Side-chain swaps in an antibody Fv against the arginine repressor

The target was the arginine repressor of Enterobacterales: MSNKKDLNTVFRKILDEKNFGSQNEIVEYLKSQGFEHINQSKISRMLANFGAVRSRNAKMEMAYCLPTDSVVPNSSSTLKSSIVKISMNEHMVITHTIPGAAPLISRLLDSCGLADGILGTVAGDDTIFIAPVMGVTSQQVYERIKKILDTH

The starting Fv, with its heavy (H:) and light (L:) chains each numbered sequentially, was: VH: QVQLVQSGAEVKKPGASVKVSCKASGYTFTKYYMHWVRQAPGQGLEWIGYINPKKGKPYYNQKFKNRVTMTRDTSTSTAYMELSRLRSEDTAVYYCARNLGPIGGDHLVMGIWGQGTTLTVSS VL: DIQMTQSPSSLSASVGDRVTITCKASQSLDVAGLKLLNWYQQKPGKAPKLLIYAASKLQSGVPSRFSGSGSGTDFTLTISPVQAEDFATYYCQQSFLAPFTFGAGTKLELK

Predicted complex (target, then binder):
Amino acid sequence: MSNKKDLNTVFRKILDEKNFGSQNEIVEYLKSQGFEHINQSKISRMLANFGAVRSRNAKMEMAYCLPTDSVVPNSSSTLKSSIVKISMNEHMVITHTIPGAAPLISRLLDSCGLADGILGTVAGDDTIFIAPVMGVTSQQVYERIKKILDTH
Amino acid sequence: QVQLVQSGAEVKKPGASVKVSCKASGYTFTKYYMHWVRQAPGQGLEWIGYINPKKGKPYYNQKFKNRVTMTRDTSTSTAYMELSRLRSEDTAVYYCARNLGPIGGDHLVMGIWGQGTTLTVSS
Amino acid sequence: DIQMTQSPSSLSASVGDRVTITCKASQSLDVAGLKLLNWYQQKPGKAPKLLIYAASKLQSGVPSRFSGSGSGTDFTLTISPVQAEDFATYYCQQSFLAPFTFGAGTKLELK
Repeated sequence: MSNKKDLNTVFRKILDEKNFGSQNEIVEYLKSQGFEHINQSKISRMLANFGAVRSRNAKMEMAYCLPTDSVVPNSSSTLKSSIVKISMNEHMVITHTIPGAAPLISRLLDSCGLADGILGTVAGDDTIFIAPVMGVTSQQVYERIKKILDTH
Repeated sequence: QVQLVQSGAEVKKPGASVKVSCKASGYTFTKYYMHWVRQAPGQGLEWIGYINPKKGKPYYNQKFKNRVTMTRDTSTSTAYMELSRLRSEDTAVYYCARNLGPIGGDHLVMGIWGQGTTLTVSS
Repeated sequence: DIQMTQSPSSLSASVGDRVTITCKASQSLDVAGLKLLNWYQQKPGKAPKLLIYAASKLQSGVPSRFSGSGSGTDFTLTISPVQAEDFATYYCQQSFLAPFTFGAGTKLELK
């Protein structure tokens, strides 16, 4: 009769709930949870098998996590209340937001990505710079951004 | 180590104003948004707004927009919230709270809280 | 504004129990791979304390008996096993669109 926690269950919970930035931190935590024979080679293979990546958390620290599907749902249409102004020049589109809103909107636009002609974005506190892909004009991106953010 | 210390309790009459202070220590004051939240007696939490302390630029819950002013003094690492034209309904505990992560992140979450400042508004 | 509905408004539990508190948002909080829902604990006469952010991430120093889950509009906070120090009021809060609204709270009481 087994009374031990399943390693895969605990490991998935770690990726979901914790903010470990190194594999050694994961090893030491799992040892503290009763998995005495765990080592970094095992953890490295498990991270690969789960498809885990390192990304920035809410504290801007690098941590292991599971990636999520990036396609943005209908919530993009509700962001227009955070938009102050959308402008462009010949090279890029500039979006001004209320304070603090630019990073989230920038993340949204990056997830809409190359399919929508956006090469990438850079966000500050209240400003987003948006670069078109090669062969796409800033005017085309401007019209696309207005549709994505539901601004007219 | 990180600490937010708020000014003491206030008693005000209707129509007056109050200015609550929140002194930060243990971190770089200008790198994190400062939120303000209130809680009426026996009630839940209500978000009032926040300020970017580097720029001094606030954003307010529209419910309070005409009556609230958020400022800061970077030389003393102190945030301020002023509420004007007070009513009895403004009786509450007022909290400052530092954002969890620095400015430029995509999470606006109240990570560290002050001890609260009690405001009583009565005739 | 995004409305946040918590249930139950109160519940009683014994030390050692498993407790689940639910939070429902008036619109999805799933944005670009983020789940913009947070949980706070508040004891009488004290400031709130952040427990969980991004639906499931534990704040530093929060015991692993606390866990958060959910997506879209439906989120849960689970405490298992409940300890004596966990009797408090719990608030969910959305951090997607200002004003960043809170649920009305759930009071967890000793049975």

Every structure and binding outcome described here was computed, with no measured affinity behind it.

The first trial, H:Lys55His/L:Ala32Ile/L:Leu58Ile, was predicted to destabilize the complex severely. H:Lys55 in CDR-H2 had formed salt bridges with target Asp125 and Asp126 (target residues carry no prefix). L:Ala32 in CDR-L1 had nestled against Arg107 and Leu108, and L:Leu58 in CDR-L2 had shared a backbone hydrogen bond with Glu17. The variant could not be placed reliably, so its contacts were unknown, and the starting design remained the current lead.

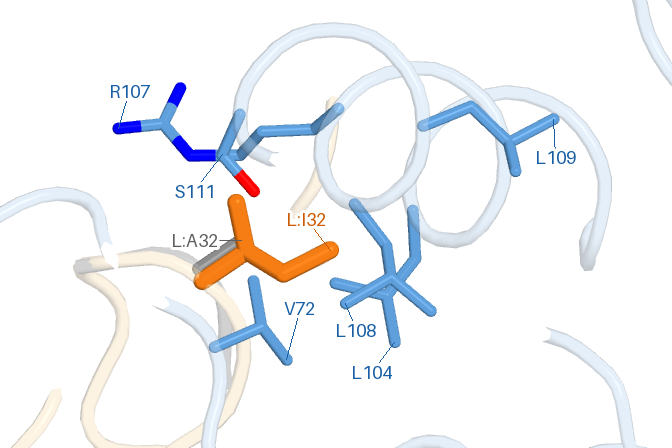
L:Ala32Ile is shown near Leu104, Arg107 and Leu108, with the old side chain gray, the new one orange and target residues blue. Throughout, dashed lines are the polar contacts of just the one model drawn; the description keeps to bonds found in a majority of the models.

The second trial, H:Leu100Glu/L:Asp30Ser/L:Leu58His, left predicted stability essentially unchanged. H:Glu100 in CDR-H3 added a salt bridge to the existing contact with Lys59, while L:Ser30 lost a glancing contact with Ser75. L:His58 kept both the packing and the backbone hydrogen bond with Glu17, a bond that needs no particular side chain. The swaps were not retained.

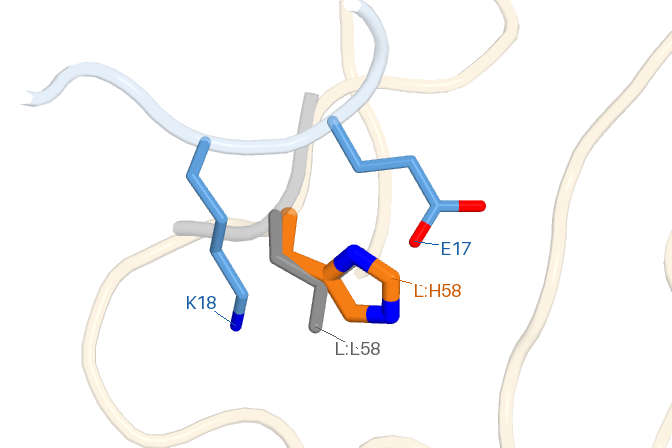
L:Leu58His is shown beside Glu17 and Lys18.

With L:Leu36Phe/L:Tyr53Met/L:Phe96Tyr, the third trial was expected to give a weaker binder. L:Leu36 in CDR-L1 and L:Phe96 in CDR-L3 had both rested on Leu104, and framework L:Tyr53 had hydrogen-bonded to Asn19. Crowding around Leu104 or loss of that bond might have mattered, but no dependable pose emerged to confirm either.

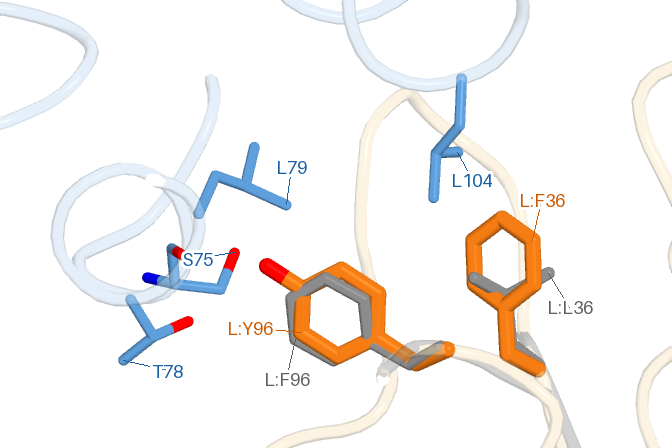
L:Phe96Tyr and L:Leu36Phe appear with Thr78, Leu79 and Leu104.

The fourth trial made H:Tyr33Ile/H:Gly104Asn/H:Asp106Arg, and a much weaker binder was expected. H:Tyr33 in CDR-H1 had hydrogen-bonded to Asp125, which an isoleucine side chain cannot do. H:Asp106 in CDR-H3 had paired with Arg107, so arginine may have turned attraction into repulsion, although the new binding geometry was uncertain.

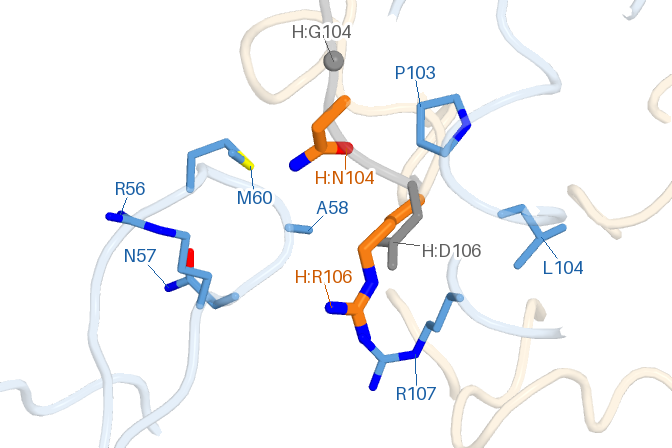
H:Asp106Arg and H:Gly104Asn appear with Met60, Pro103, Leu104 and Arg107.

H:Gly105Trp/L:Leu34Tyr/L:Leu58Arg, the fifth trial, was predicted to destabilize the complex greatly. H:Gly105 in CDR-H3 had only grazed Met60 and Pro103, while L:Leu34 in CDR-L1 had lain against Arg107. All three swaps added bulk, but without a trustworthy pose no particular clash could be identified.

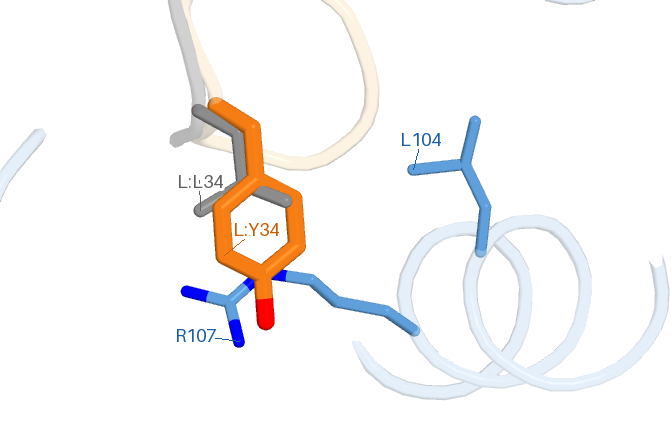
L:Leu34Tyr is shown with Leu104 and Arg107.

In the sixth trial, H:Lys57Ser/H:Gly104Leu/H:Asp106Asn was expected to yield a far weaker binder. The swaps removed the charges behind two salt bridges, from H:Lys57 in CDR-H2 to Asp126 and from H:Asp106 to Arg107. Replacing glycine may also have restricted the CDR-H3 backbone. The new contacts could not be resolved.

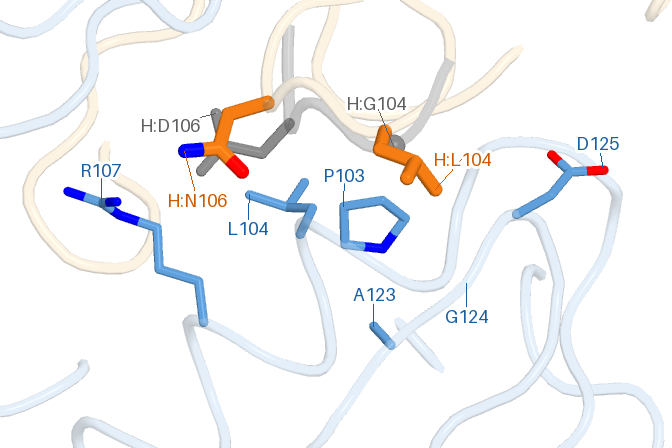
H:Asp106Asn and H:Gly104Leu are drawn near Pro103, Arg107 and Asp125.

For the seventh trial, H:Gly104Trp/L:Ser56Tyr/L:Leu97Ser, strong destabilization was predicted. L:Ser56 in CDR-L2 had hydrogen-bonded to Asp16, and L:Leu97 in CDR-L3 had covered Thr78 and Leu79. Serine offers little of leucine's nonpolar surface, and tryptophan lacks glycine's flexibility, but an unreliable pose left the cause open.

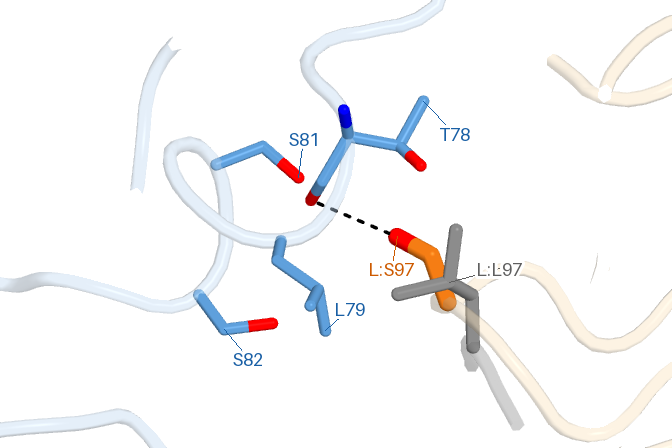
L:Leu97Ser is shown with Thr78, Leu79, Ser81 and Ser82.

The eighth trial combined H:Gly105Glu/H:Asp106Thr/L:Leu34Asp and was expected to produce a much weaker binder. It altered two partners of Arg107 at once, removing the charge of H:Asp106 and the hydrophobic side chain of L:Leu34. Whether either new carboxylate reached the arginine was unclear, because the Fv had no well-defined placement.

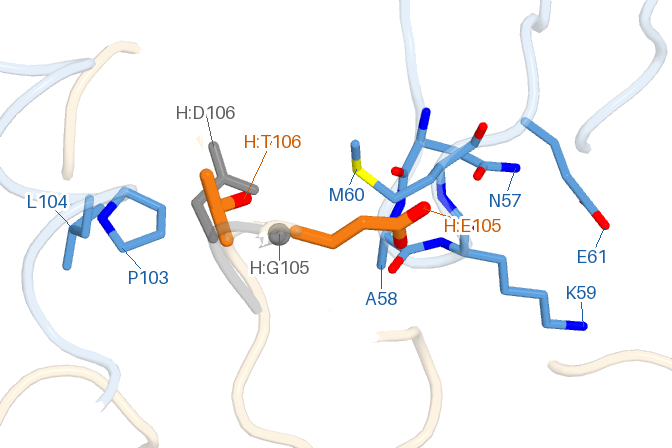
H:Asp106Thr and H:Gly105Glu appear with Lys59, Met60, Pro103 and Leu104.

H:Lys55Gly/L:Val31Trp/L:Ala32Lys followed in the ninth trial and was predicted to destabilize the complex sharply. In CDR-L1, L:Val31 had touched Leu104 and L:Ala32 had made a backbone hydrogen bond to Arg107. Larger residues may have fitted poorly against this helix, especially a lysine beside its arginine, though no credible pose was available to show it.

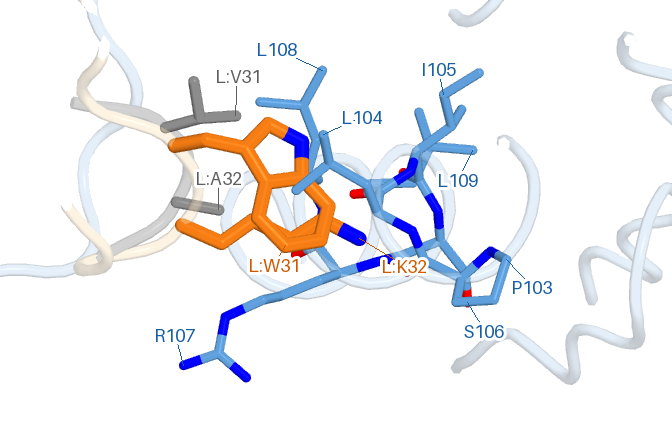
L:Ala32Lys and L:Val31Trp are drawn with Leu104, Arg107 and Leu108.

The tenth trial, H:Gly105Glu/H:Asp106Val/H:His107Gln, was predicted to stabilize the complex greatly. Within CDR-H3, H:Val106 gave up the salt bridge to Arg107 but stayed against Pro103 and Leu104, nonpolar neighbors that plausibly suited valine better than aspartate. H:Glu105 merely brushed Pro103, and H:Gln107 lost the histidine's contact with Ala58. The pose shifted, adding hydrogen bonds from H:Tyr33 to the Gly100 backbone and from L:Gln27 to the backbone and side chain of Ser77. No single swap could be credited, and all three passed into the current lead.

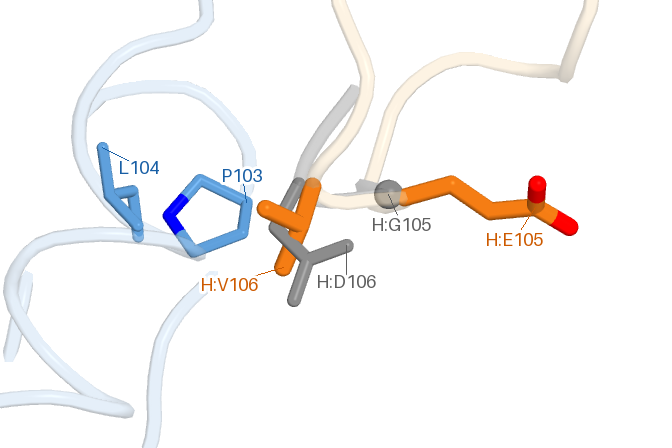
H:Asp106Val and H:Gly105Glu are shown beside Pro103 and Leu104.

The eleventh trial added H:Lys55Asp/H:Pro58Thr/L:Ala98Pro, and a stronger binder was expected. L:Pro98 in CDR-L3 packed against Ile98, which alanine had scarcely reached, while H:Thr58 in CDR-H2 remained marginal to Pro99. H:Val106 gained contact with Arg107, but L:Gln27 lost its bond to the Ser77 side chain and L:Phe96 left Leu104. H:Asp55 exchanged two salt bridges for a like charge near Asp125. Better packing may have outweighed these costs, though the contacts did not fully explain the result. This variant became the current lead.

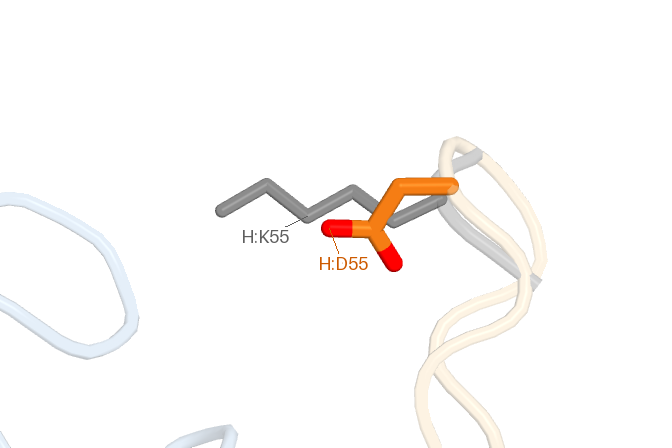
H:Lys55Asp is shown with no target residue close enough to draw.

In the twelfth trial, H:Val106Thr/L:Val31Leu/L:Leu34Asp was predicted to destabilize the complex severely. H:Thr106 kept valine's neighbors, L:Leu31 reached Leu79 as well as Leu104 and Leu108, and L:Asp34 replaced packing against Arg107 with a salt bridge. Elsewhere, H:Tyr50 lost its packing with Pro99. Stripping water from two new polar groups may have cost more than the salt bridge returned.

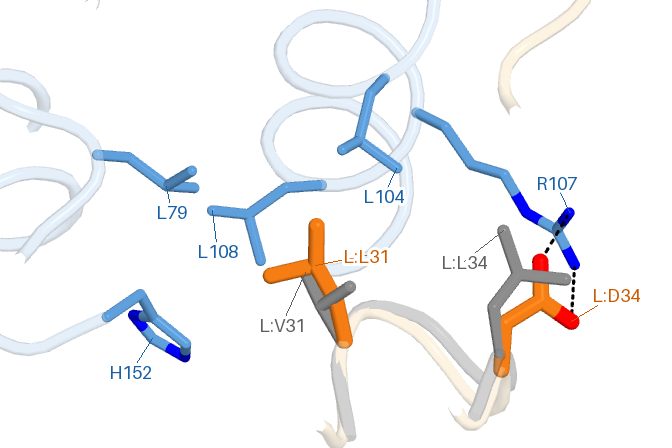
L:Val31Leu and L:Leu34Asp appear with Leu79, Leu104, Arg107 and Leu108.

From the thirteenth trial, H:Thr58Phe/H:Tyr59Trp/L:Val31Phe, a far weaker binder was expected. The two CDR-H2 swaps preserved a faint contact with Pro99 and packing against Ile98, respectively. L:Phe31 extended to Leu79 and His152, while L:Phe96 left those residues for Leu104 and H:Val106 lost Arg107. The new CDR-L1 ring seemed to compete with its neighbor for surface that was already covered.

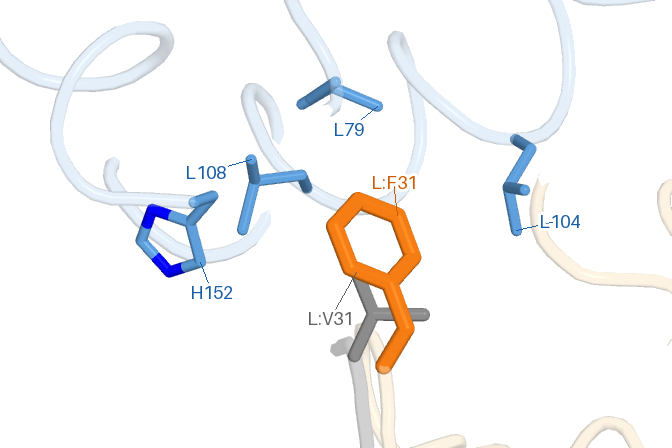
L:Val31Phe is drawn among Leu79, Leu104, Leu108 and His152.

The fourteenth trial introduced H:Lys57His/H:Tyr59Ile/L:Ala32Thr, with a large predicted destabilization. Neither new CDR-H2 residue held a steady contact, whereas H:Lys57 had engaged Pro99 and Asp126 and H:Tyr59 had covered Ile98. L:Thr32 retained Leu108 but lost both the packing and the backbone hydrogen bond with Arg107. The Fv adopted a different pose, perhaps because anchors on both chains had been disturbed.

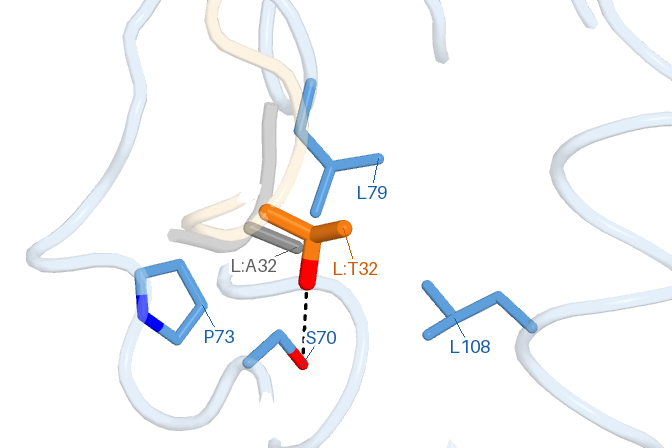
L:Ala32Thr is shown with Ser70, Pro73, Leu79 and Leu108.

H:Tyr33Asn/H:Asn52Arg/L:Val31Ile, the fifteenth trial, was expected to be a much weaker binder. H:Arg52 in CDR-H2 replaced a hydrogen bond to Asp125 with salt bridges to Asp125 and Asp126, and L:Ile31 added contact with Leu79. However, H:Asn33 only skimmed Gly100 and Asp125, where tyrosine had packed against and hydrogen-bonded to both. That loss plausibly outweighed the gains, although the swap was never tested alone.

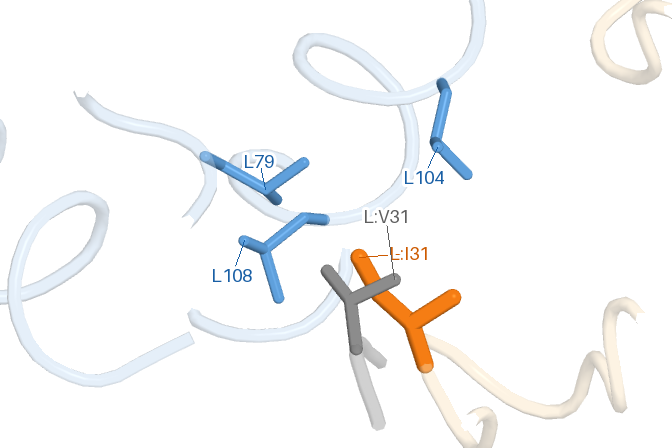
L:Val31Ile appears with Leu79, Leu104 and Leu108.

The best design overall came from the eleventh trial and carried H:Lys55Asp/H:Pro58Thr/H:Gly105Glu/H:Asp106Val/H:His107Gln/L:Ala98Pro. Its interface was modelled with confidence, and it was expected to be a far stronger binder than the starting Fv. Its sequence was: VH: QVQLVQSGAEVKKPGASVKVSCKASGYTFTKYYMHWVRQAPGQGLEWIGYINPKDGKTYYNQKFKNRVTMTRDTSTSTAYMELSRLRSEDTAVYYCARNLGPIGEVQLVMGIWGQGTTLTVSS VL: DIQMTQSPSSLSASVGDRVTITCKASQSLDVAGLKLLNWYQQKPGKAPKLLIYAASKLQSGVPSRFSGSGSGTDFTLTISPVQAEDFATYYCQQSFLPPFTFGAGTKLELK

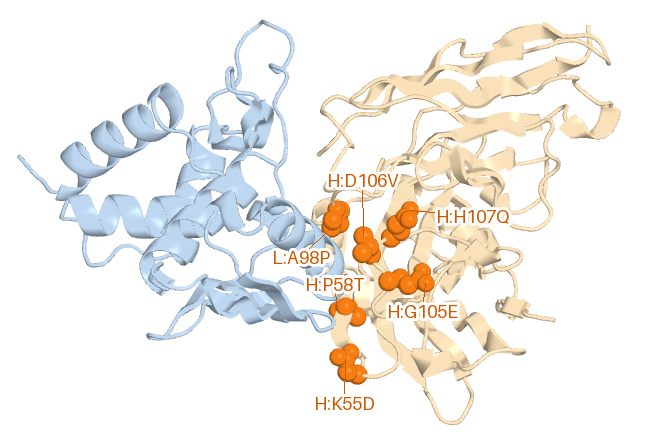
The whole final complex is shown with the target pale blue, the binder pale orange and the side chains that differ from the start as orange spheres.

The predictions favored a binder that covered the target helix at Pro103, Leu104, Arg107 and Leu108 with modest nonpolar side chains: H:Val106, L:Val31, L:Ala32, L:Leu34 and L:Leu36. The loop from Ile98 to Gly100 was met by rings, namely H:Tyr33, H:Tyr50, H:Tyr59 and L:Pro98. The acidic loop took hydrogen-bond donors at Asp125, from H:Tyr33 and H:Asn52, and a positive charge at Asp126, from H:Lys57. Polar L:Gln27 and hydrophobic L:Phe96 and L:Leu97 held the stretch from Ser77 to Leu79. The starting contacts around Glu17 and Lys59 were absent from the final interface and appeared dispensable.

The predictions disfavored combinations that enlarged L:Val31 or L:Ala32, replaced H:Gly104, H:Tyr33, H:Lys57 or H:Tyr59, or made both H:Val106 and L:Leu34 polar. Because every swap came in a group, these preferences were inferences. An added salt bridge never accompanied a predicted improvement, and the favored designs instead relied on close, uncrowded packing with the tyrosine hydrogen bonds intact.